The target was an excisionase family protein from Halieaceae.

Target sequence: MNDPRDYSVPLPKWIRGKKLTELTGFRLDAQKHKRVQGVWLEGVHWVKAPDGNIMYNWRAIDEWTESGYH

Starting minibinder sequence: SNLSKASKKAQENYNRLSRFVSQRDKIVSEFKEKGTLSKISIMIITAAIKVIPKYIRKLEKSKDKKLKKKVKKNKKEYKKVIRTFKRLLRKAQ

The two are predicted to dock like this:
């Protein structure tokens, strides 16, 4: 999956922070800030995977962006 | 250092708990005004019910004595947030 806009290969629900930056422009430090301040909800916008990596639900983050919810 | 890292983690969990308390007030006001809850409010409520107990437990086990004490003082309020959210979820369904 090399191009996130390739509609013949669907994006997975959960993506890593680098891919989220590619899709949304949120830099890694901005992503971390939203996690640690609780702006993005654990279990909804992000999870800590079993291997310790942070994974993001990009559709939930898009909904957050559109809602203006704080 | 390990202590500084533990304090940063405790602060993160405390910030998340504090935000849920503030969100409870906003969501209660939404329900009083509209008689229902938005999709986003239901999402917040559902997440809060699952993670608030975890954040409380992590803070109670934290090496940060200051935040551990604050969580102990505020534990009744956090439990009230969970009860309020459960009640709203039942009323909205």
């Amino acid at each position: 999956m090399n191009d996130p806009r390739d509609y013949s290969v669907p994006l997975p629900k959960w993506i890593r922070g680098k891919k989220l930056t590619e899709l949304t422009g949120f830099r890694l430090d901005a992503q971390k800030h939203k996690r640690v301040q609780g702006v993005w909800l654990e279990g909804v916008h992000w999870v800590k995977a079993p291997d310790g990596n942070i994974m993001y639900n990009w559709r939930a983050i898009d909904e957050w962006t559109e809602s203006g919810y704080h | 250092s390990n202590l500084s890292k533990a304090s940063k983690k405790a602060q993160e969990n405390y910030n998340r708990l504090s935000r849920f308390v503030s969100q409870r007030d906003k969501i209660v006001s939404e329900f009083k005004e509209k008689g229902t809850l938005s999709k986003i409010s239901i999402m917040i409520i559902t997440a809060a019910i699952k993670v608030i107990p975890k954040y409380i437990r992590k803070l109670e086990k934290s090496k940060d004595k200051k935040l551990k004490k604050k969580v102990k003082k505020n534990k009744k309020e956090y439990k009230k947030v969970i009860r309020t959210f459960k009640r709203l979820l039942r009323k909205a369904q």

All structures and binding effects described here were computed, not measured.

Trial 1 combined R19L and I40L in the binder, and predicted binding worsened. In helix 1, Arg19 had hydrogen-bonded to the backbone of target Gln37. Leucine could not, although it lay along target Gly38 through Leu41. In helix 2, Ile40 had rested against target Tyr69, whereas Leu40 only grazed target Val44 and Glu63. The pose shifted, and neither substitution could be blamed alone. The starting sequence remained the working design.

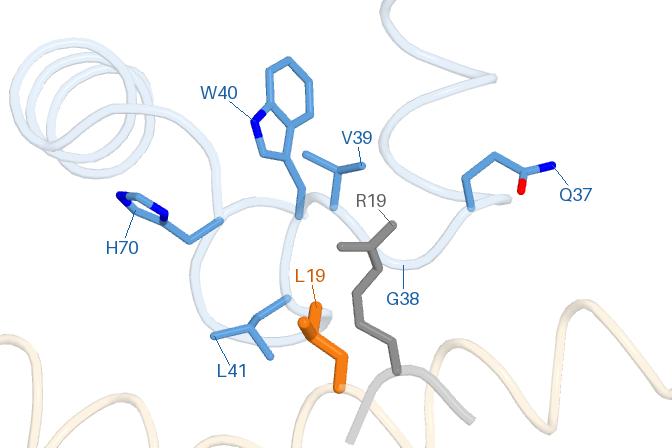
R19L beside target Gln37 through Leu41 and His70, with the old side chain gray, the new one orange and target residues blue. Here and below, any dashes link polar atoms that lie close in one sampled model; the discussion ignores those that don't recur across predictions.

In trial 2, R16P made the binder far less potent in the prediction. Arg16 had hydrogen-bonded to the backbone of target Arg35 and leaned on target Trp46, but with proline no reliable pose emerged. Proline cannot donate that bond and probably also disturbed helix 1.

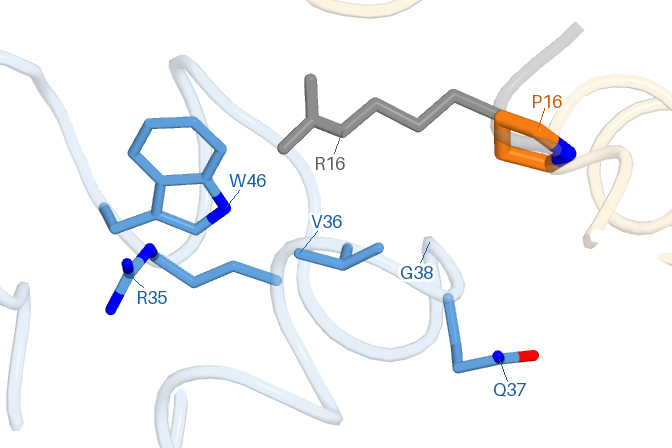
R16P near target Arg35 through Gly38 and Trp46.

The binder's E12Y substitution, in trial 3, sharply decreased computed affinity. Glu12 had sat against target Val36, and the tyrosine variant could not be placed with confidence. The aromatic ring may have been too bulky for this spot on helix 1, though there were no dependable new contacts to confirm it.

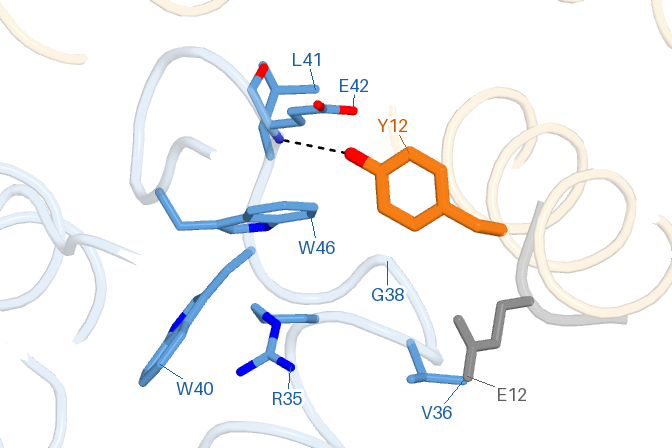
E12Y with nearby target residues including Arg35, Val36 and Trp46.

After F20W in trial 4, the binder was expected to lose affinity relative to the working design. Phe20, in helix 1, had touched target Leu41, and the larger tryptophan also reached target Glu42 and Val44. However, the pose moved, separating binder Arg16 from target Trp46 and breaking the bond from binder Arg19 to target Gln37. Accommodating the ring apparently cost more than the added contacts returned.

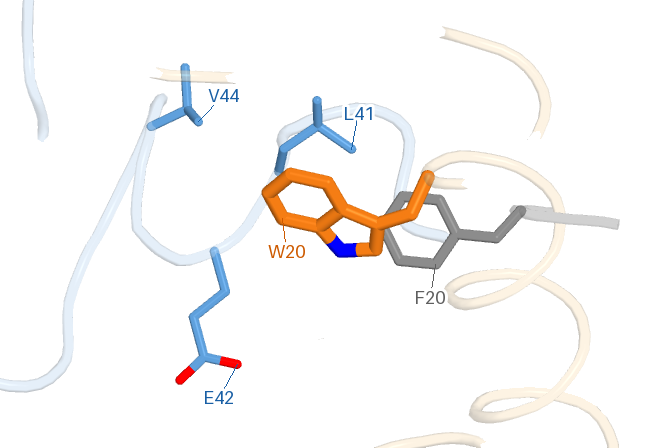
F20W beside target Leu41, Glu42 and Val44.

For R16F in trial 5, the predicted verdict was much worse binding. As with proline, no trustworthy pose was found. Phenylalanine fits a helix and could in principle stack on target Trp46, so the result suggested that binder position 16 needed a side chain able to hydrogen-bond to the target backbone.

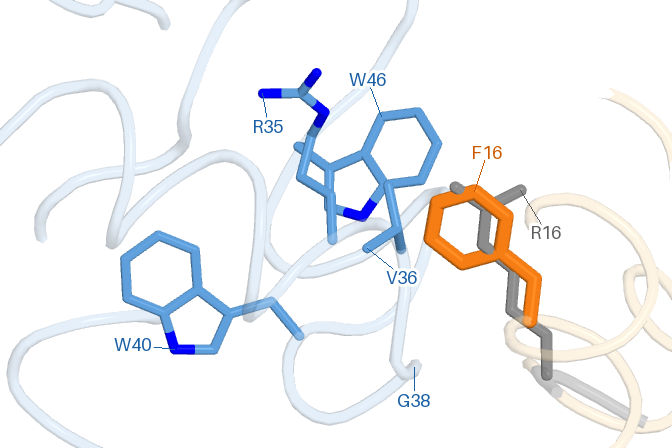
R16F, laid onto the earlier design's pose, near target Arg35, Trp40 and Trp46.

Trial 6 paired R19I with I44E and left the binder less potent in the model. Ile19 touched target Gly38 and Leu41 but gave up the bond to Gln37. In helix 2, Ile44 had met target Leu41, while Glu44 lay against target Val44, a nonpolar neighbor poorly suited to a charge. As the pose shifted, binder Ile40 left target Tyr69 and binder Met43 left target Val44. Either substitution could have been responsible.

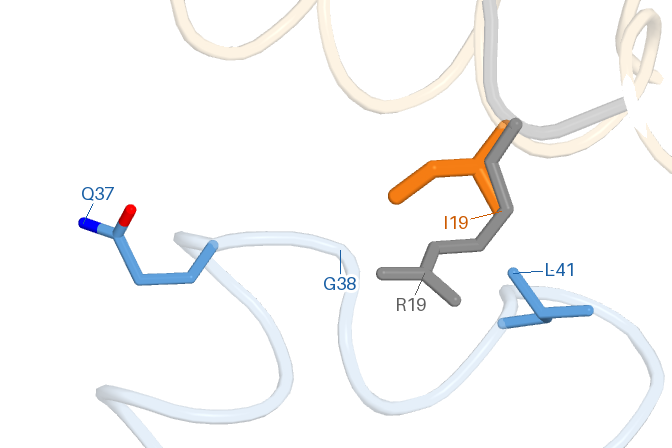
R19I near target Gln37, Gly38 and Leu41, with the old binder laid onto the new pose.

In trial 7, K39N in the binder's helix 2 left predicted affinity about the same. Lys39 had formed a salt bridge with target Glu63, and asparagine found no lasting partner. The bridge seemed to contribute little, as is common when water competes for charged groups. The working design kept Lys39.

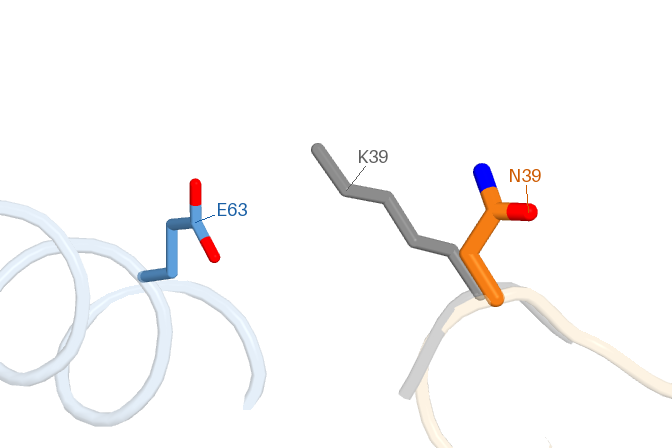
K39N and target Glu63.

After M43L in trial 8, the binder showed a computed gain in affinity. Met43, in helix 2, had rested on target Val44, which leucine only brushed, so the local contact did not explain the gain. The benefit may have come from a shift in pose, which brought binder Asn15, Gln23 and Ile44 against target Gln37, Leu41 and Val44, respectively, and drew binder Lys9 away from the like charge of target Lys48. Binder Arg19 lost its backbone bond, and Ile40 lost touch with target Tyr69. M43L entered the working design.

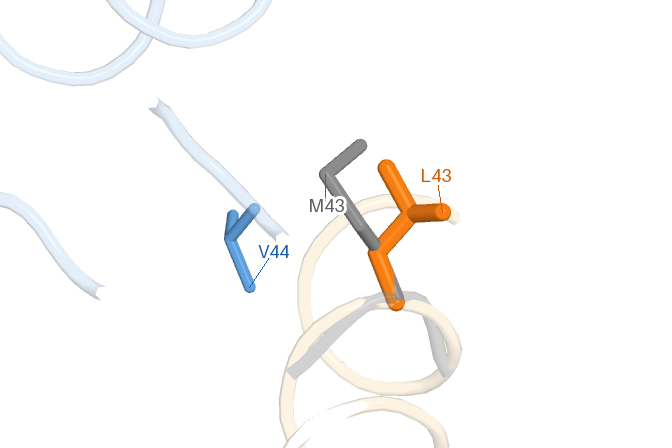
M43L beside target Val44, with the old binder laid onto the new pose.

Trial 9 introduced I44L into the binder, and modelled binding worsened. Both isomers contacted target Leu41 and Val44. Elsewhere, binder Leu43 settled onto target Val44 while binder Gln23 left target Leu41. These small exchanges offered no clear explanation, and Ile44 stayed.

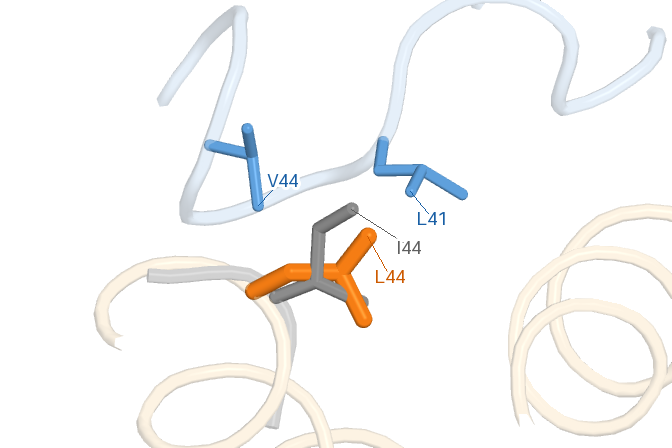
I44L beside target Leu41 and Val44.

I40D, in trial 10, was predicted to make the binder far less potent than the working design. Ile40 had by then been resting against target Ala60, and aspartate instead put a negative charge near target Glu63. Repulsion and lost nonpolar contact probably both mattered. Binder Gln23 and Ile44 also came away from target Leu41 and Val44, respectively.

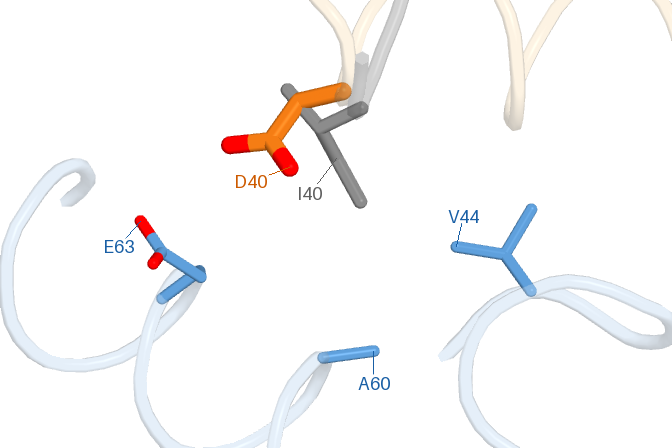
I40D among target Val44, Ala60 and Glu63.

In trial 11, R16Q and K26R together increased the binder's predicted affinity. Arg16 had bonded to the backbone of target Arg35 while sitting near that residue's positive charge. Neutral Gln16 kept this bond and the contact with target Trp46, and added bonds to the backbone of target Trp40 and Glu42. Its amide can both donate and accept hydrogen bonds, which plausibly suited this exposed backbone. Farther along helix 1, Arg26 reached target Tyr69, where Lys26 had lacked a stable partner. Binder Asn15 also gained a bond to the backbone of target Val36, and binder Phe20 and Ile40 met target Val44 and Tyr69, respectively. Both substitutions were carried forward, their separate shares unknown.

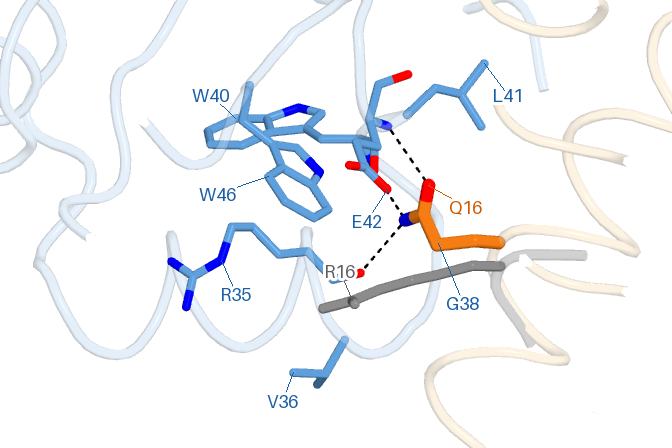
R16Q with target residues including Arg35, Trp40, Glu42 and Trp46.

After Y55W in trial 12, the binder showed a large computed loss in affinity. Tyr55, in helix 2, had both lain against target Glu42 and hydrogen-bonded to it. Tryptophan stayed in contact but made no bond, which suggested that the tyrosine hydroxyl was an important anchor.

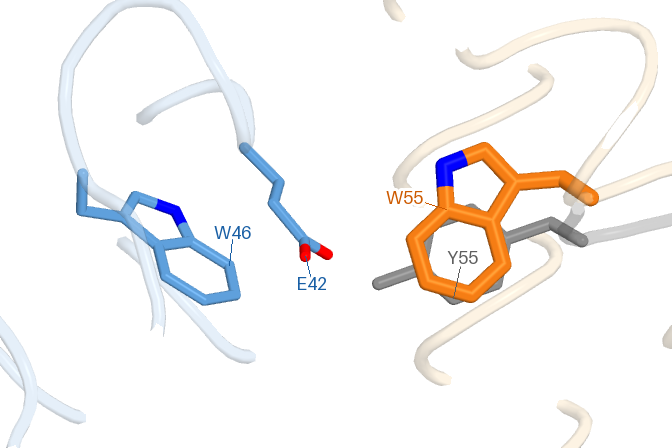
Y55W near target Glu42 and Trp46.

For R19G in trial 13, the predicted verdict was improved binding. Binder Arg19, without its backbone bond since trial 8, had been lying across target Gly38 and Val39. Glycine scarcely reached target Gly38 and Leu41, and binder Ile44 lost its contact with target Leu41, so the contacts did not account for the improvement. Less bulk may have eased the fit against this loop, an idea compatible with the earlier paired trials of leucine and isoleucine. R19G joined the working design.

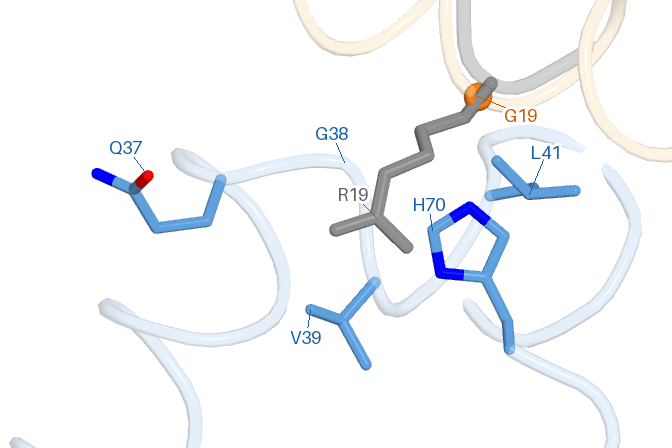
R19G near target Gln37, Gly38, Val39 and Leu41.

K54E, in trial 14, left the binder about equally potent in the model. Lys54, in helix 2, had formed a salt bridge with target Glu42, whereas glutamate made no persistent contact. Like the bridge from binder Lys39, this one appeared dispensable. The substitution was not kept.

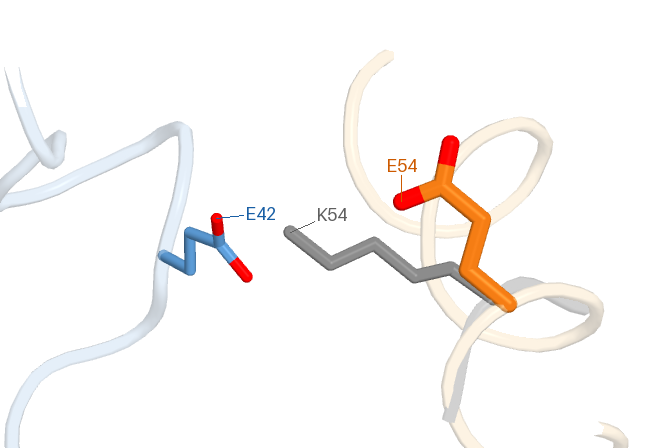
K54E and target Glu42.

In trial 15, E12D and N15H together did not appreciably alter the binder's computed affinity. Asp12 touched target Val36 as glutamate had, and His15 reproduced asparagine's bond to the backbone of target Val36 and its contact with target Gln37. The preserved interactions probably explained the tie, and the working design was unchanged.

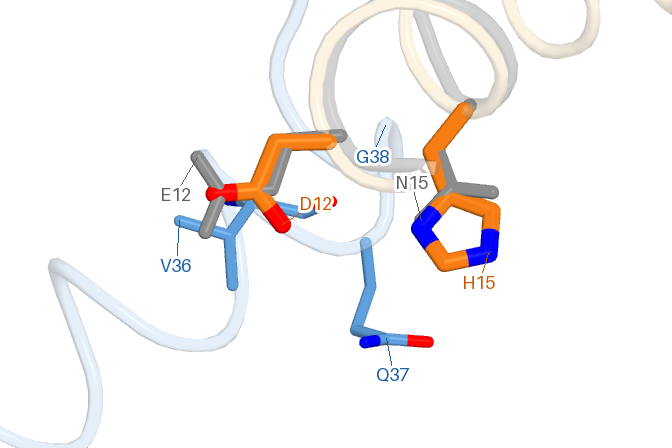
N15H and E12D beside target Val36, Gln37 and Gly38.

After E12R in trial 16, the binder's expected affinity was roughly level with the working design's. Arginine met target Val36 just as glutamate had. Taken with the aspartate and tyrosine variants, this suggested that shape mattered more than charge at binder position 12. Glu12 was retained.

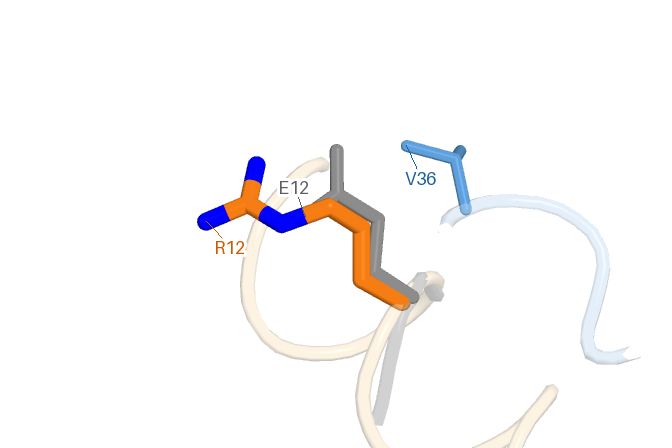
E12R beside target Val36.

The best design overall carried R16Q, R19G, K26R and M43L. It had a confidently modelled interface and was predicted to bind far better than the start.

Final sequence: SNLSKASKKAQENYNQLSGFVSQRDRIVSEFKEKGTLSKISILIITAAIKVIPKYIRKLEKSKDKKLKKKVKKNKKEYKKVIRTFKRLLRKAQ

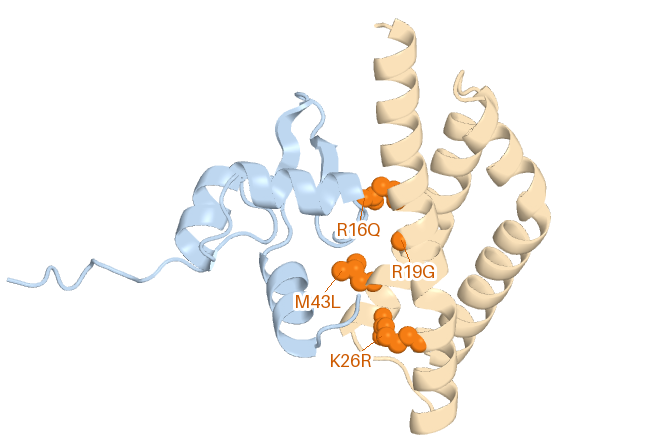
The final complex, with the target pale blue, the binder pale orange and side chains that differ from the start as orange spheres.

The predictions favored a binder that covered the target's nonpolar patch and placed neutral hydrogen-bonding groups beside it. Binder Phe20, Leu43 and Ile44 gathered around target Val44, with Phe20 also covering target Leu41, while binder Ile40 met target Ala60, Glu63 and Tyr69. The preferred polar anchors were binder Tyr55, bonded to target Glu42, and binder Gln16, bonded to the backbone of target Arg35, Trp40 and Glu42, although Gln16 was assessed only together with Arg26. Glycine was favored at binder position 19, and either asparagine or histidine served at 15. The salt bridges from binder positions 39 and 54 and the sign of the charge at 12 mattered little. On the binder, the predictions argued against proline or phenylalanine at 16, tyrosine at 12, tryptophan at 20 or 55, leucine at 44, and an acidic side chain at 40, close to target Glu63.